# Designing a nanobody against a Streptomyces acyl-CoA dehydrogenase family protein

The site on this Streptomyces acyl-CoA dehydrogenase family protein posed a problem of mixed chemistry. A glutamate-rich helix with a small nonpolar patch lay beside a loop presenting an arginine and exposed backbone, so a binder had to accommodate both charges at close quarters.

Target sequence: MDFAFGEEDEAFRTEARSWLAGHAGSGWERRAWERVLGKAGWIGLGWGEGGYGNRTATLTQQVVWAEEYARSGAPPRSGHIGEKLLAPTLLAHGSAEQKARFLPPIASGEELWSQ

Starting nanobody: EVQLLESGGGLVQAGDSLRLSCAASGRTSNILSMGWFRQAPGKEREFVAAIIWSVGKAYYADSVKGRFTISRDNAKNTVYLQMNSLKPEDTAIYYCAARGPRGPFRVMSEESYAYWGQGTQVTVSS

A model of the two together, with the target as the first chain:
């Protein structure tokens, strides 16, 4: 079988839900929240490649993360242009030097690429 | 670096119980789960049980459900595997393993586990 939420996906949900419950209710300023997310490895789950401070996740796990994030009361994301637009472009087309320079600050939540 | 130290293995009769312990030391603050894998002679290493550290939720291989119980002691960074109703098929080297924040999120797969103990032998005679 090539899909459906299985026991591993529910384990991932349990970890995500627990982490969000422990962190999301603290009234974070939006830039500080991005750093909290990045330090825990949650930025860049969908990059398909690790090593920049990000974790990697399957597509199903990315869906689980989005669901748990939406229900958690966490602040709206403010780094999604860097994570969802710039980083994939760099991963597909960037030199090793460009990736090494630009991906880690996006993964850590230290650089936001929108206002 | 995380170091893992197993203890509690040995030789027992079918139907007996054993309790394994695994103490973690070093940089333990980032352990996301701990678990047990086993390798019988001539076989690949297989998942036995794991526990998600933050919530204490346990997962088991089908072959051990109802017989084995994994538990944790957060203060000692230690996991335990209580093995009841042991069968000769449970004979294996049992490895403690710990999953950190950088690997895949697959709690029951050895590829997600970055840190491994040396293993402890469990032998169940008929």
């Amino acid at each position: 079988m090539d899909f459906a939420f299985g026991e591993e996906d529910e384990a991932f949900r349990t970890e995500a839900r627990s982490w969000l419950a422990g962190h999301a209710g603290s009234g974070w300023e939006r830039r500080a929240w991005e750093r909290v997310l990045g330090k825990a490895g949650w930025i860049g789950l969908g990059w398909g490649e690790g090593g920049y401070g990000n974790r990697t996740a399957t597509l199903t796990q990315q869906v689980v993360w989005a669901e748990e994030y939406a229900r958690s009361g966490a602040p709206p994301r403010s780094g999604h242009i860097g994570e969802k637009l710039l980083a994939p472009t760099l991963l597909a087309h960037g030199s090793a030097e460009q990736k090494a320079r630009f991906l880690p600050p996006i993964a850590s939540g230290e650089e936001l690429w929108s206002q | 670096e995380v170091q893992l130290l197993e203890s509690g293995g040995g030789l027992v009769q079918a139907g007996d119980s054993l309790r394994l312990s695994c103490a973690a030391s070093g940089r333990t603050s980032n352990i996301l789960s701990m678990g047990w894998f086993r390798q019988a002679p001539g076989k690949e290493r297989e998942f036995v049980a794991a526990i998600i550290w933050s919530v204490g939720k346990a997962y088991y291989a089908d072959s051990v459900k109802g017989r084995f119980t994994i538990s944790r002691d957060n203060a000692k960074n230690t996991v335990y595997l209580q093995m009841n109703s042991l069968k000769p098929e449970d004979t294996a080297i049992y490895y403690c393993a710990a999953r950190g924040p950088r690997g895949p999120f697959r709690v029951m797969s050895e590829e997600s586990y970055a840190y491994w103990g040396q293993g402890t032998q469990v032998t169940v005679s008929s």

All structures and binding outcomes were computed, not measured. Numbering is sequential along each chain and follows no antibody scheme.

At the start, the nanobody's CDR2 rested on the target helix from Glu7 to Ser18, while CDR3 reached both that helix and the loop around target Arg55. Each variant was made from the current lead, initially this starting design.

1. The predicted effect on affinity of glutamate in place of Leu32 was beneficial, and this variant became the current lead. The CDR1 leucine had only grazed target Glu15 and Arg55. Glutamate formed a salt bridge with Arg55, which probably outweighed its closeness to the like-charged Glu15. In CDR3, Arg102 gained a hydrogen bond to the target Lys39 backbone, and Phe105 exchanged packing on target Trp42 and Arg55 for Ala11.

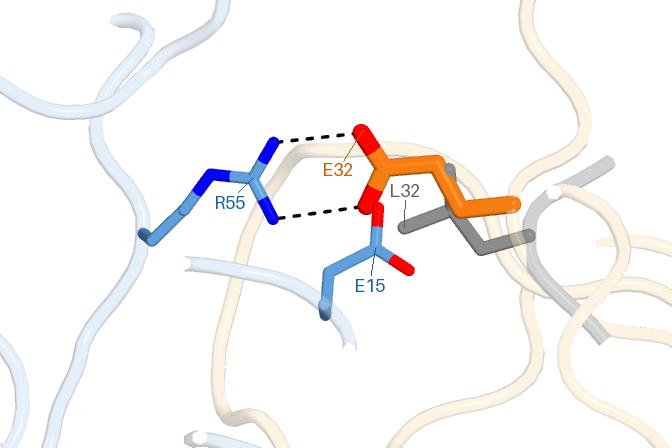
Glutamate in place of Leu32 beside target Glu15 and Arg55, with the old side chain gray, the new one orange and target residues blue. These views use one predicted model apiece and draw its polar contacts as dashes; the discussion ignores those that don't recur across predictions.

2. With tyrosine in place of Ile52, alanine in place of Tyr59 and aspartate in place of Gly103, binding was expected to weaken sharply. Both CDR2 residues had covered target Ala11, while Gly103 in CDR3 had made backbone hydrogen bonds with target Asn54 and Thr56. No reliable pose emerged, and the blame could not be divided.

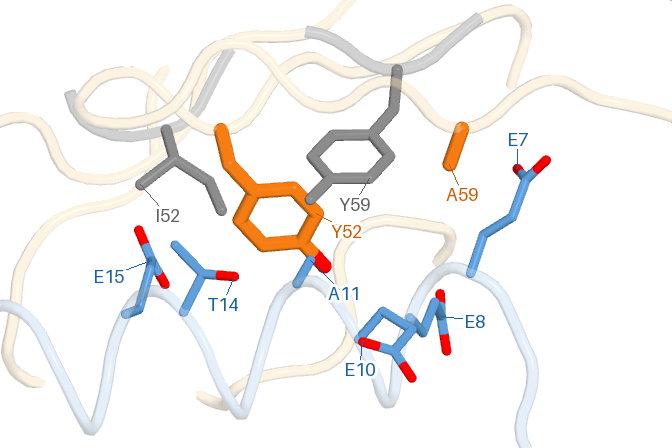
Tyrosine in place of Ile52 and alanine in place of Tyr59, with target Glu7, Ala11, Thr14 and Glu15.

3. The variant with threonine in place of Val55 was dropped, with far worse predicted binding. This CDR2 valine had merely brushed target Thr14 and Ser18. Threonine is similar in size though more polar, yet the complex could not be placed with confidence. Such light contacts did not explain the loss.

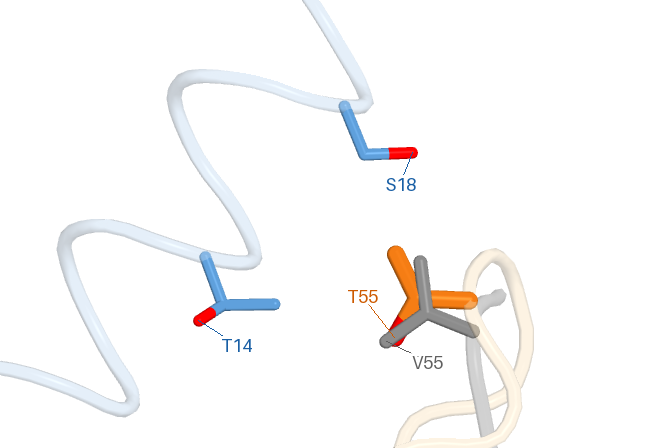
Threonine in place of Val55, with target Thr14 and Ser18.

4. The computed effect of valine in place of Ile52, glycine in place of Arg106 and methionine in place of Val107 was strongly detrimental. Ile52 and CDR3's Val107 had both rested against target Ala11, whereas Arg106 had scarcely reached the target. Altered packing or a looser loop might have been responsible, but there was no dependable pose to inspect.

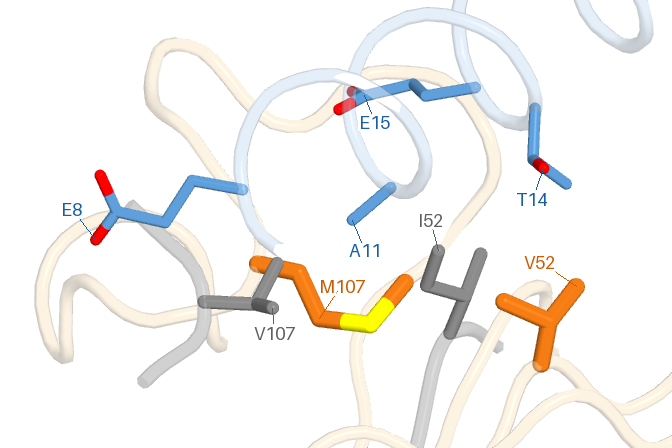
Valine in place of Ile52 and methionine in place of Val107, with target Glu8, Ala11, Thr14 and Glu15.

5. When CDR3 carried serine in place of Pro101, tryptophan in place of Arg102 and histidine in place of Arg106, binding was predicted to weaken greatly. The Pro101 backbone had hydrogen-bonded to target Arg55, and Arg102 to the backbone of target Lys39 and Gly53. The variant's placement was uncertain, perhaps because the replacements together disturbed this hold.

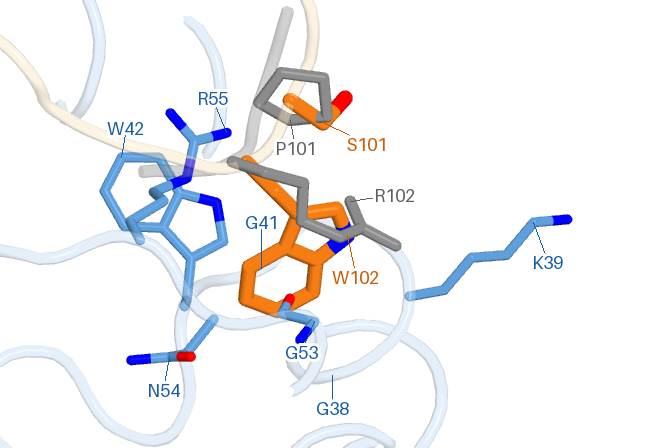
Tryptophan in place of Arg102 and serine in place of Pro101, laid onto the earlier pose near target Lys39, Gly53 and Arg55.

6. The variant with aspartate in place of Arg99 was discarded, as modelled binding was far worse and no convincing pose remained. This CDR3 arginine had sat near target Arg55, so reversing its charge might have seemed helpful. However, target Glu15 and the binder's own Glu32 were also in that neighborhood, and the positive charge probably balanced them.

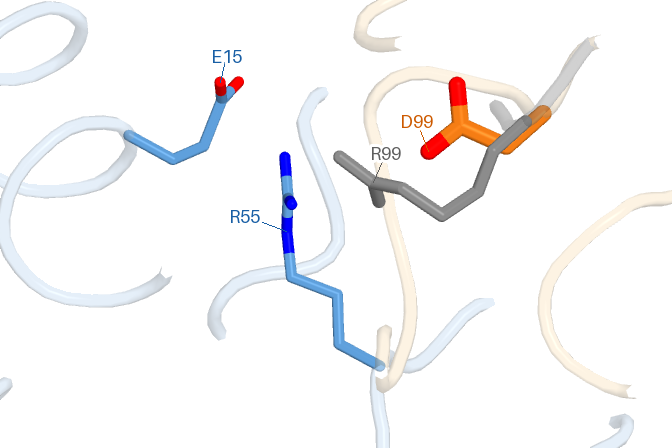
Aspartate in place of Arg99, laid onto the earlier pose beside target Glu15 and Arg55.

7. The predicted effect on affinity of phenylalanine in place of Gly103 was severely detrimental. Glycine had paired its backbone with those of target Asn54 and Thr56. The new geometry was unresolved, but such a close approach plausibly left no room for a ring.

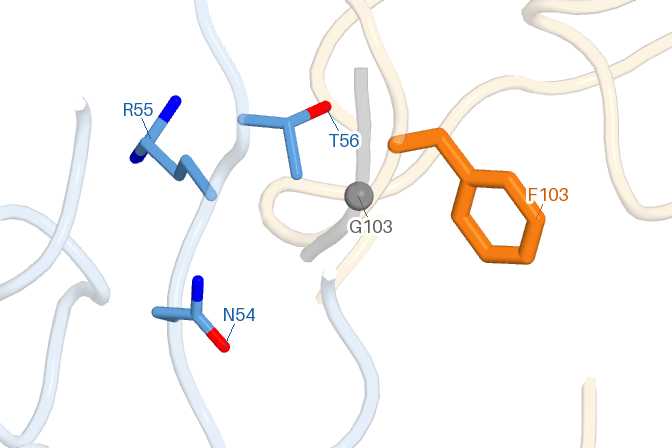
Phenylalanine in place of Gly103, with target Asn54, Arg55 and Thr56.

8. With threonine in place of Gly103, binding was expected to fall steeply. Even this smaller, polar residue gave no trustworthy pose. Pairing with the target loop therefore seemed to need glycine itself, for its compactness or its unusual range of backbone angles.

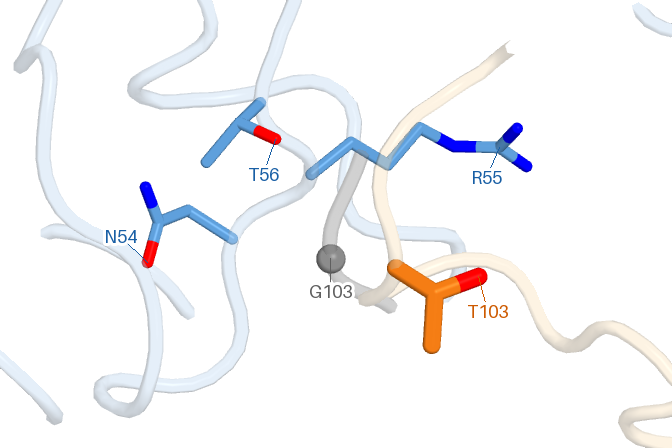
Threonine in place of Gly103, with target Asn54, Arg55 and Thr56.

9. The variant with leucine in place of Arg99, threonine in place of Phe105 and asparagine in place of Ser109 was rejected for much weaker predicted binding. It removed both a positive charge and a ring that had lain against target Ala11, Phe12 and Glu15; Ser109 had only skimmed target Glu8. The pose was unreliable, and no single cause could be isolated.

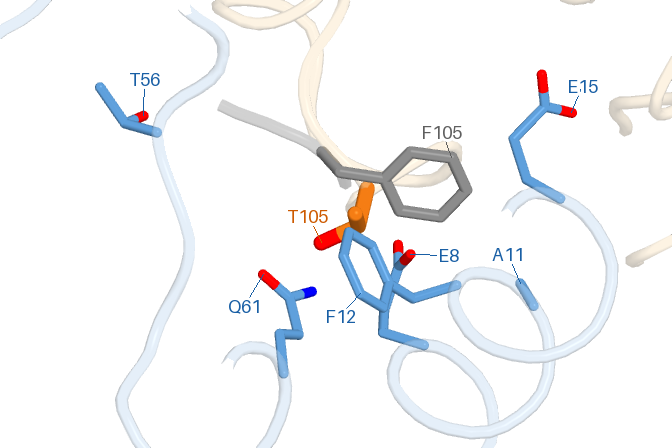
Threonine in place of Phe105, laid onto the earlier pose near target Ala11, Phe12 and Glu15.

10. The computed effect of isoleucine in place of Val107 was beneficial, and the replacement was carried forward. The backbone hydrogen bond to target Glu8 persisted, while packing against target Ala11 dropped away despite the extra carbon. The contacts did not account for the gain.

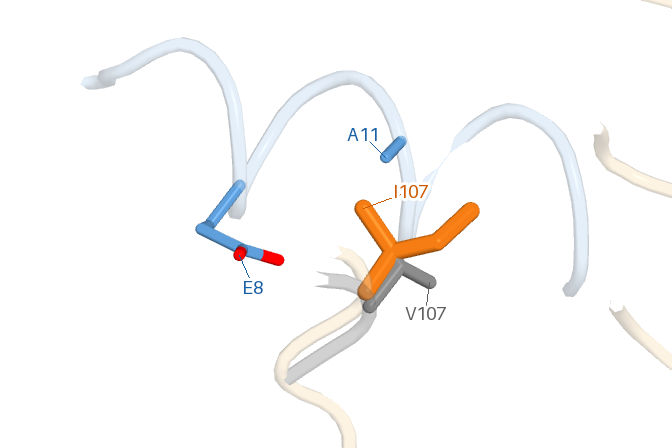
Isoleucine in place of Val107, with target Glu8 and Ala11.

11. With tryptophan in place of Tyr59, binding was expected to stay about the same, so the current lead stood. The larger CDR2 ring kept tyrosine's packing on target Glu7 and Ala11, reached Thr14 and hydrogen-bonded to Glu7. Binder Ile52, Lys57 and Ile107 also gained packing on the helix, showing that added contacts need not improve a prediction.

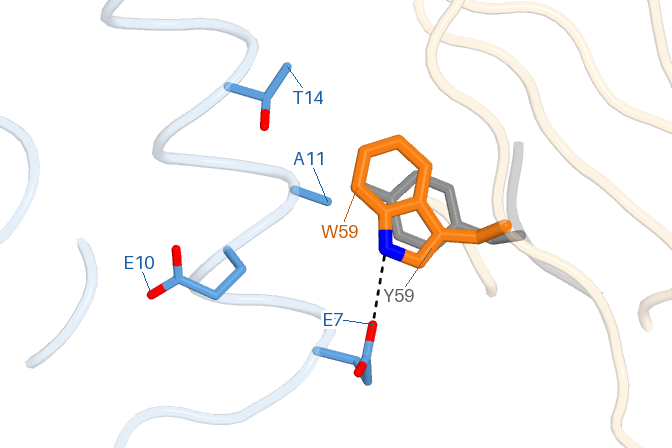
Tryptophan in place of Tyr59, with target Glu7, Glu10, Ala11 and Thr14.

12. The variant with tryptophan in place of Tyr59, phenylalanine in place of Arg102 and alanine in place of Phe105 was predicted to bind better and became the current lead. Trp59 again reached target Thr14. Where Arg102 had rested on target Gly53, Phe102 also covered Gly41 and Asn54, a glycine-rich surface suited to a flat ring. Ala105 gave up target Ala11 and Glu15, kept Phe12 and Gln61, and added a backbone hydrogen bond with Thr56, perhaps by allowing a closer approach. Elsewhere, framework Lys65 and CDR3's Arg99 formed salt bridges with target Glu7 and Glu15 respectively, and binder Arg106 settled against target Glu8. Tryptophan alone had been neutral, which suggested a role for the CDR3 pair without singling out either.

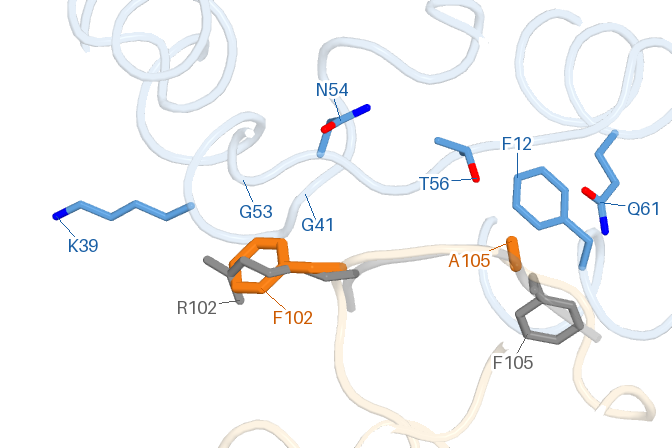
Alanine in place of Phe105 and phenylalanine in place of Arg102, with target Phe12, Gly41, Gly53, Asn54, Thr56 and Gln61.

13. The predicted effect on affinity of valine in place of Arg99 was heavily detrimental, leaving no credible pose. Valine could not maintain the salt bridge to target Glu15. As with aspartate, losing the positive charge apparently cost more than relieving repulsion from target Arg55 could repay.

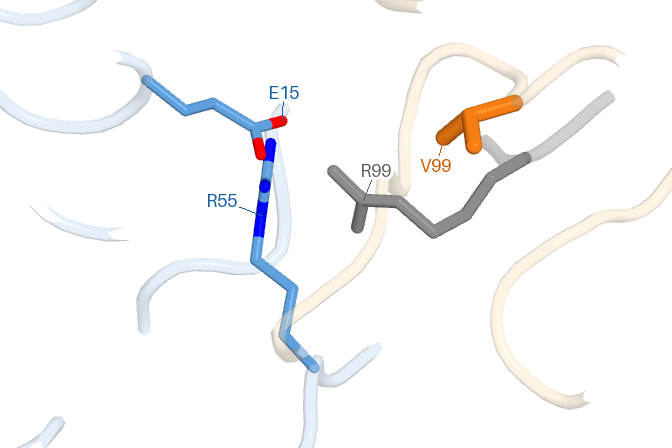
Valine in place of Arg99, with target Glu15 and Arg55.

14. With valine in place of Ile52, modelled binding was essentially unchanged, and the current lead kept isoleucine. The shorter side chain lost target Ala11 but held Thr14 and Glu15. Binder Val55 gained packing on target Thr14, possibly compensating.

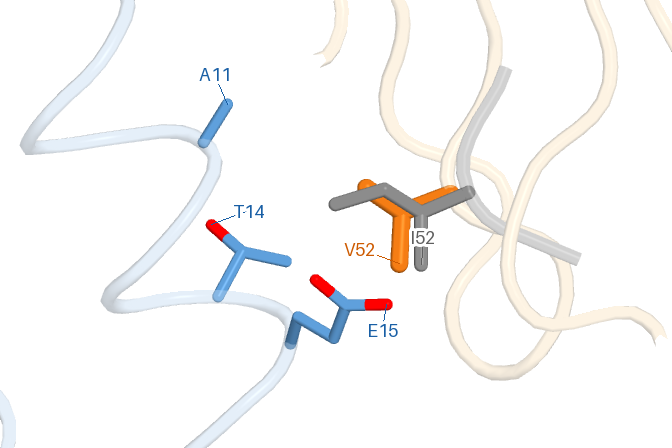
Valine in place of Ile52, with target Ala11, Thr14 and Glu15.

15. The variant with phenylalanine in place of Ala105, glycine in place of Arg106 and tyrosine in place of Met108 was dropped, with far poorer computed binding and an uncertain pose. Arg106 and Met108 had both leaned on target Glu8, and Met108 on target Glu7 too. Earlier leads had tolerated Phe105, so suspicion fell on the other replacements, although neither was tested alone.

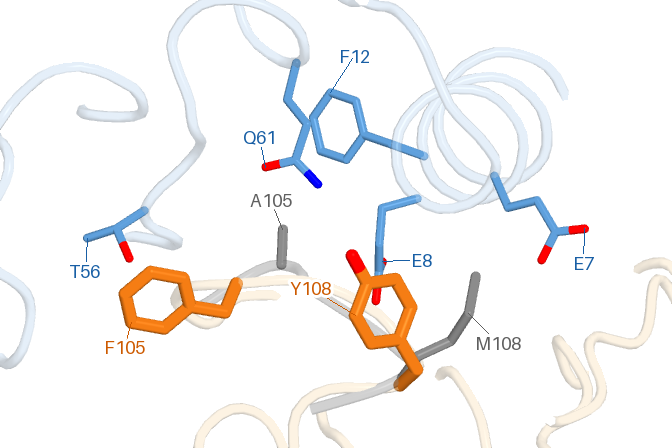
Phenylalanine in place of Ala105 and tyrosine in place of Met108, laid onto the earlier pose near target Glu7, Glu8 and Phe12.

16. The expected effect of aspartate in place of Pro101 was strongly detrimental. Proline's backbone had bonded to target Arg55, but aspartate found no lasting contact despite its complementary charge. Binder Phe102 shifted from target Asn54 to Ala40 and Arg55, while binder Gly103 and Ser54 lost hydrogen bonds to target Asn54 and Ser18 respectively. Proline's rigidity had probably held CDR3 in register.

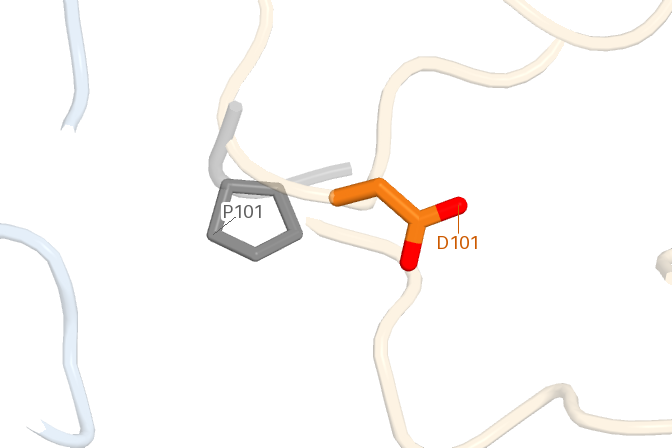
Aspartate in place of Pro101, with the old binder laid onto the new pose.

17. The variant with serine in place of Pro104 was set aside for worse predicted binding. Both residues made only glancing contact with target Thr56, but binder Ile107 lost its packing on target Ala11, suggesting an indirect effect through the shape of CDR3.

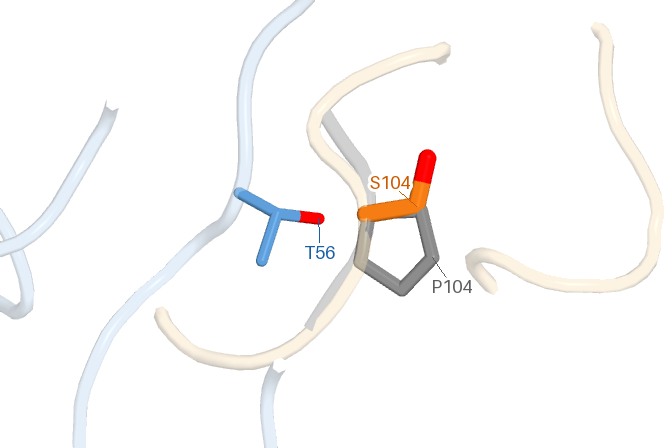
Serine in place of Pro104, with target Thr56.

The best design was variant 12, which carried Glu32, Trp59, Phe102, Ala105 and Ile107. It was predicted to bind far better than the start, with moderate confidence in its interface.

Final nanobody: EVQLLESGGGLVQAGDSLRLSCAASGRTSNIESMGWFRQAPGKEREFVAAIIWSVGKAWYADSVKGRFTISRDNAKNTVYLQMNSLKPEDTAIYYCAARGPFGPARIMSEESYAYWGQGTQVTVSS

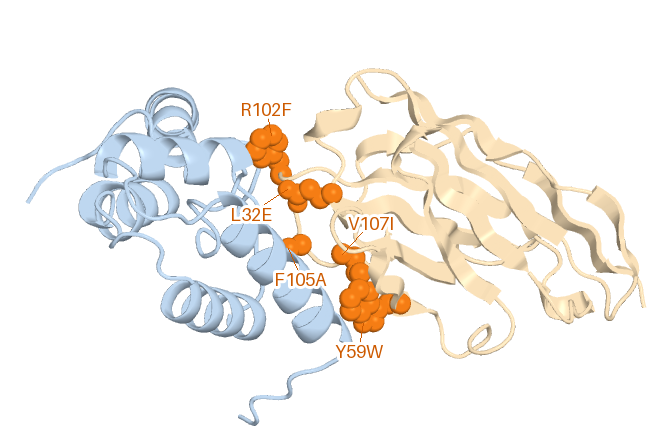
The final complex, with the target pale blue, the binder pale orange and side chains that differ from the start as orange spheres.

For this target, the predictions favored a pair of opposite charges on the binder: Glu32 for target Arg55, and Arg99 for target Glu15. Along the target helix, they favored branched aliphatic side chains at binder positions 52 and 107 and tyrosine or tryptophan at 59, with the backbones of Ile107 and Met108 bonding to target Glu8. Against the target loops, they favored keeping binder Pro101, Gly103 and Pro104, with aromatic Phe102 and small Ala105 supported only in combination. The replacements to avoid were those that removed the positive charge at 99, added a side chain at 103, exchanged either CDR3 proline or put threonine at 55.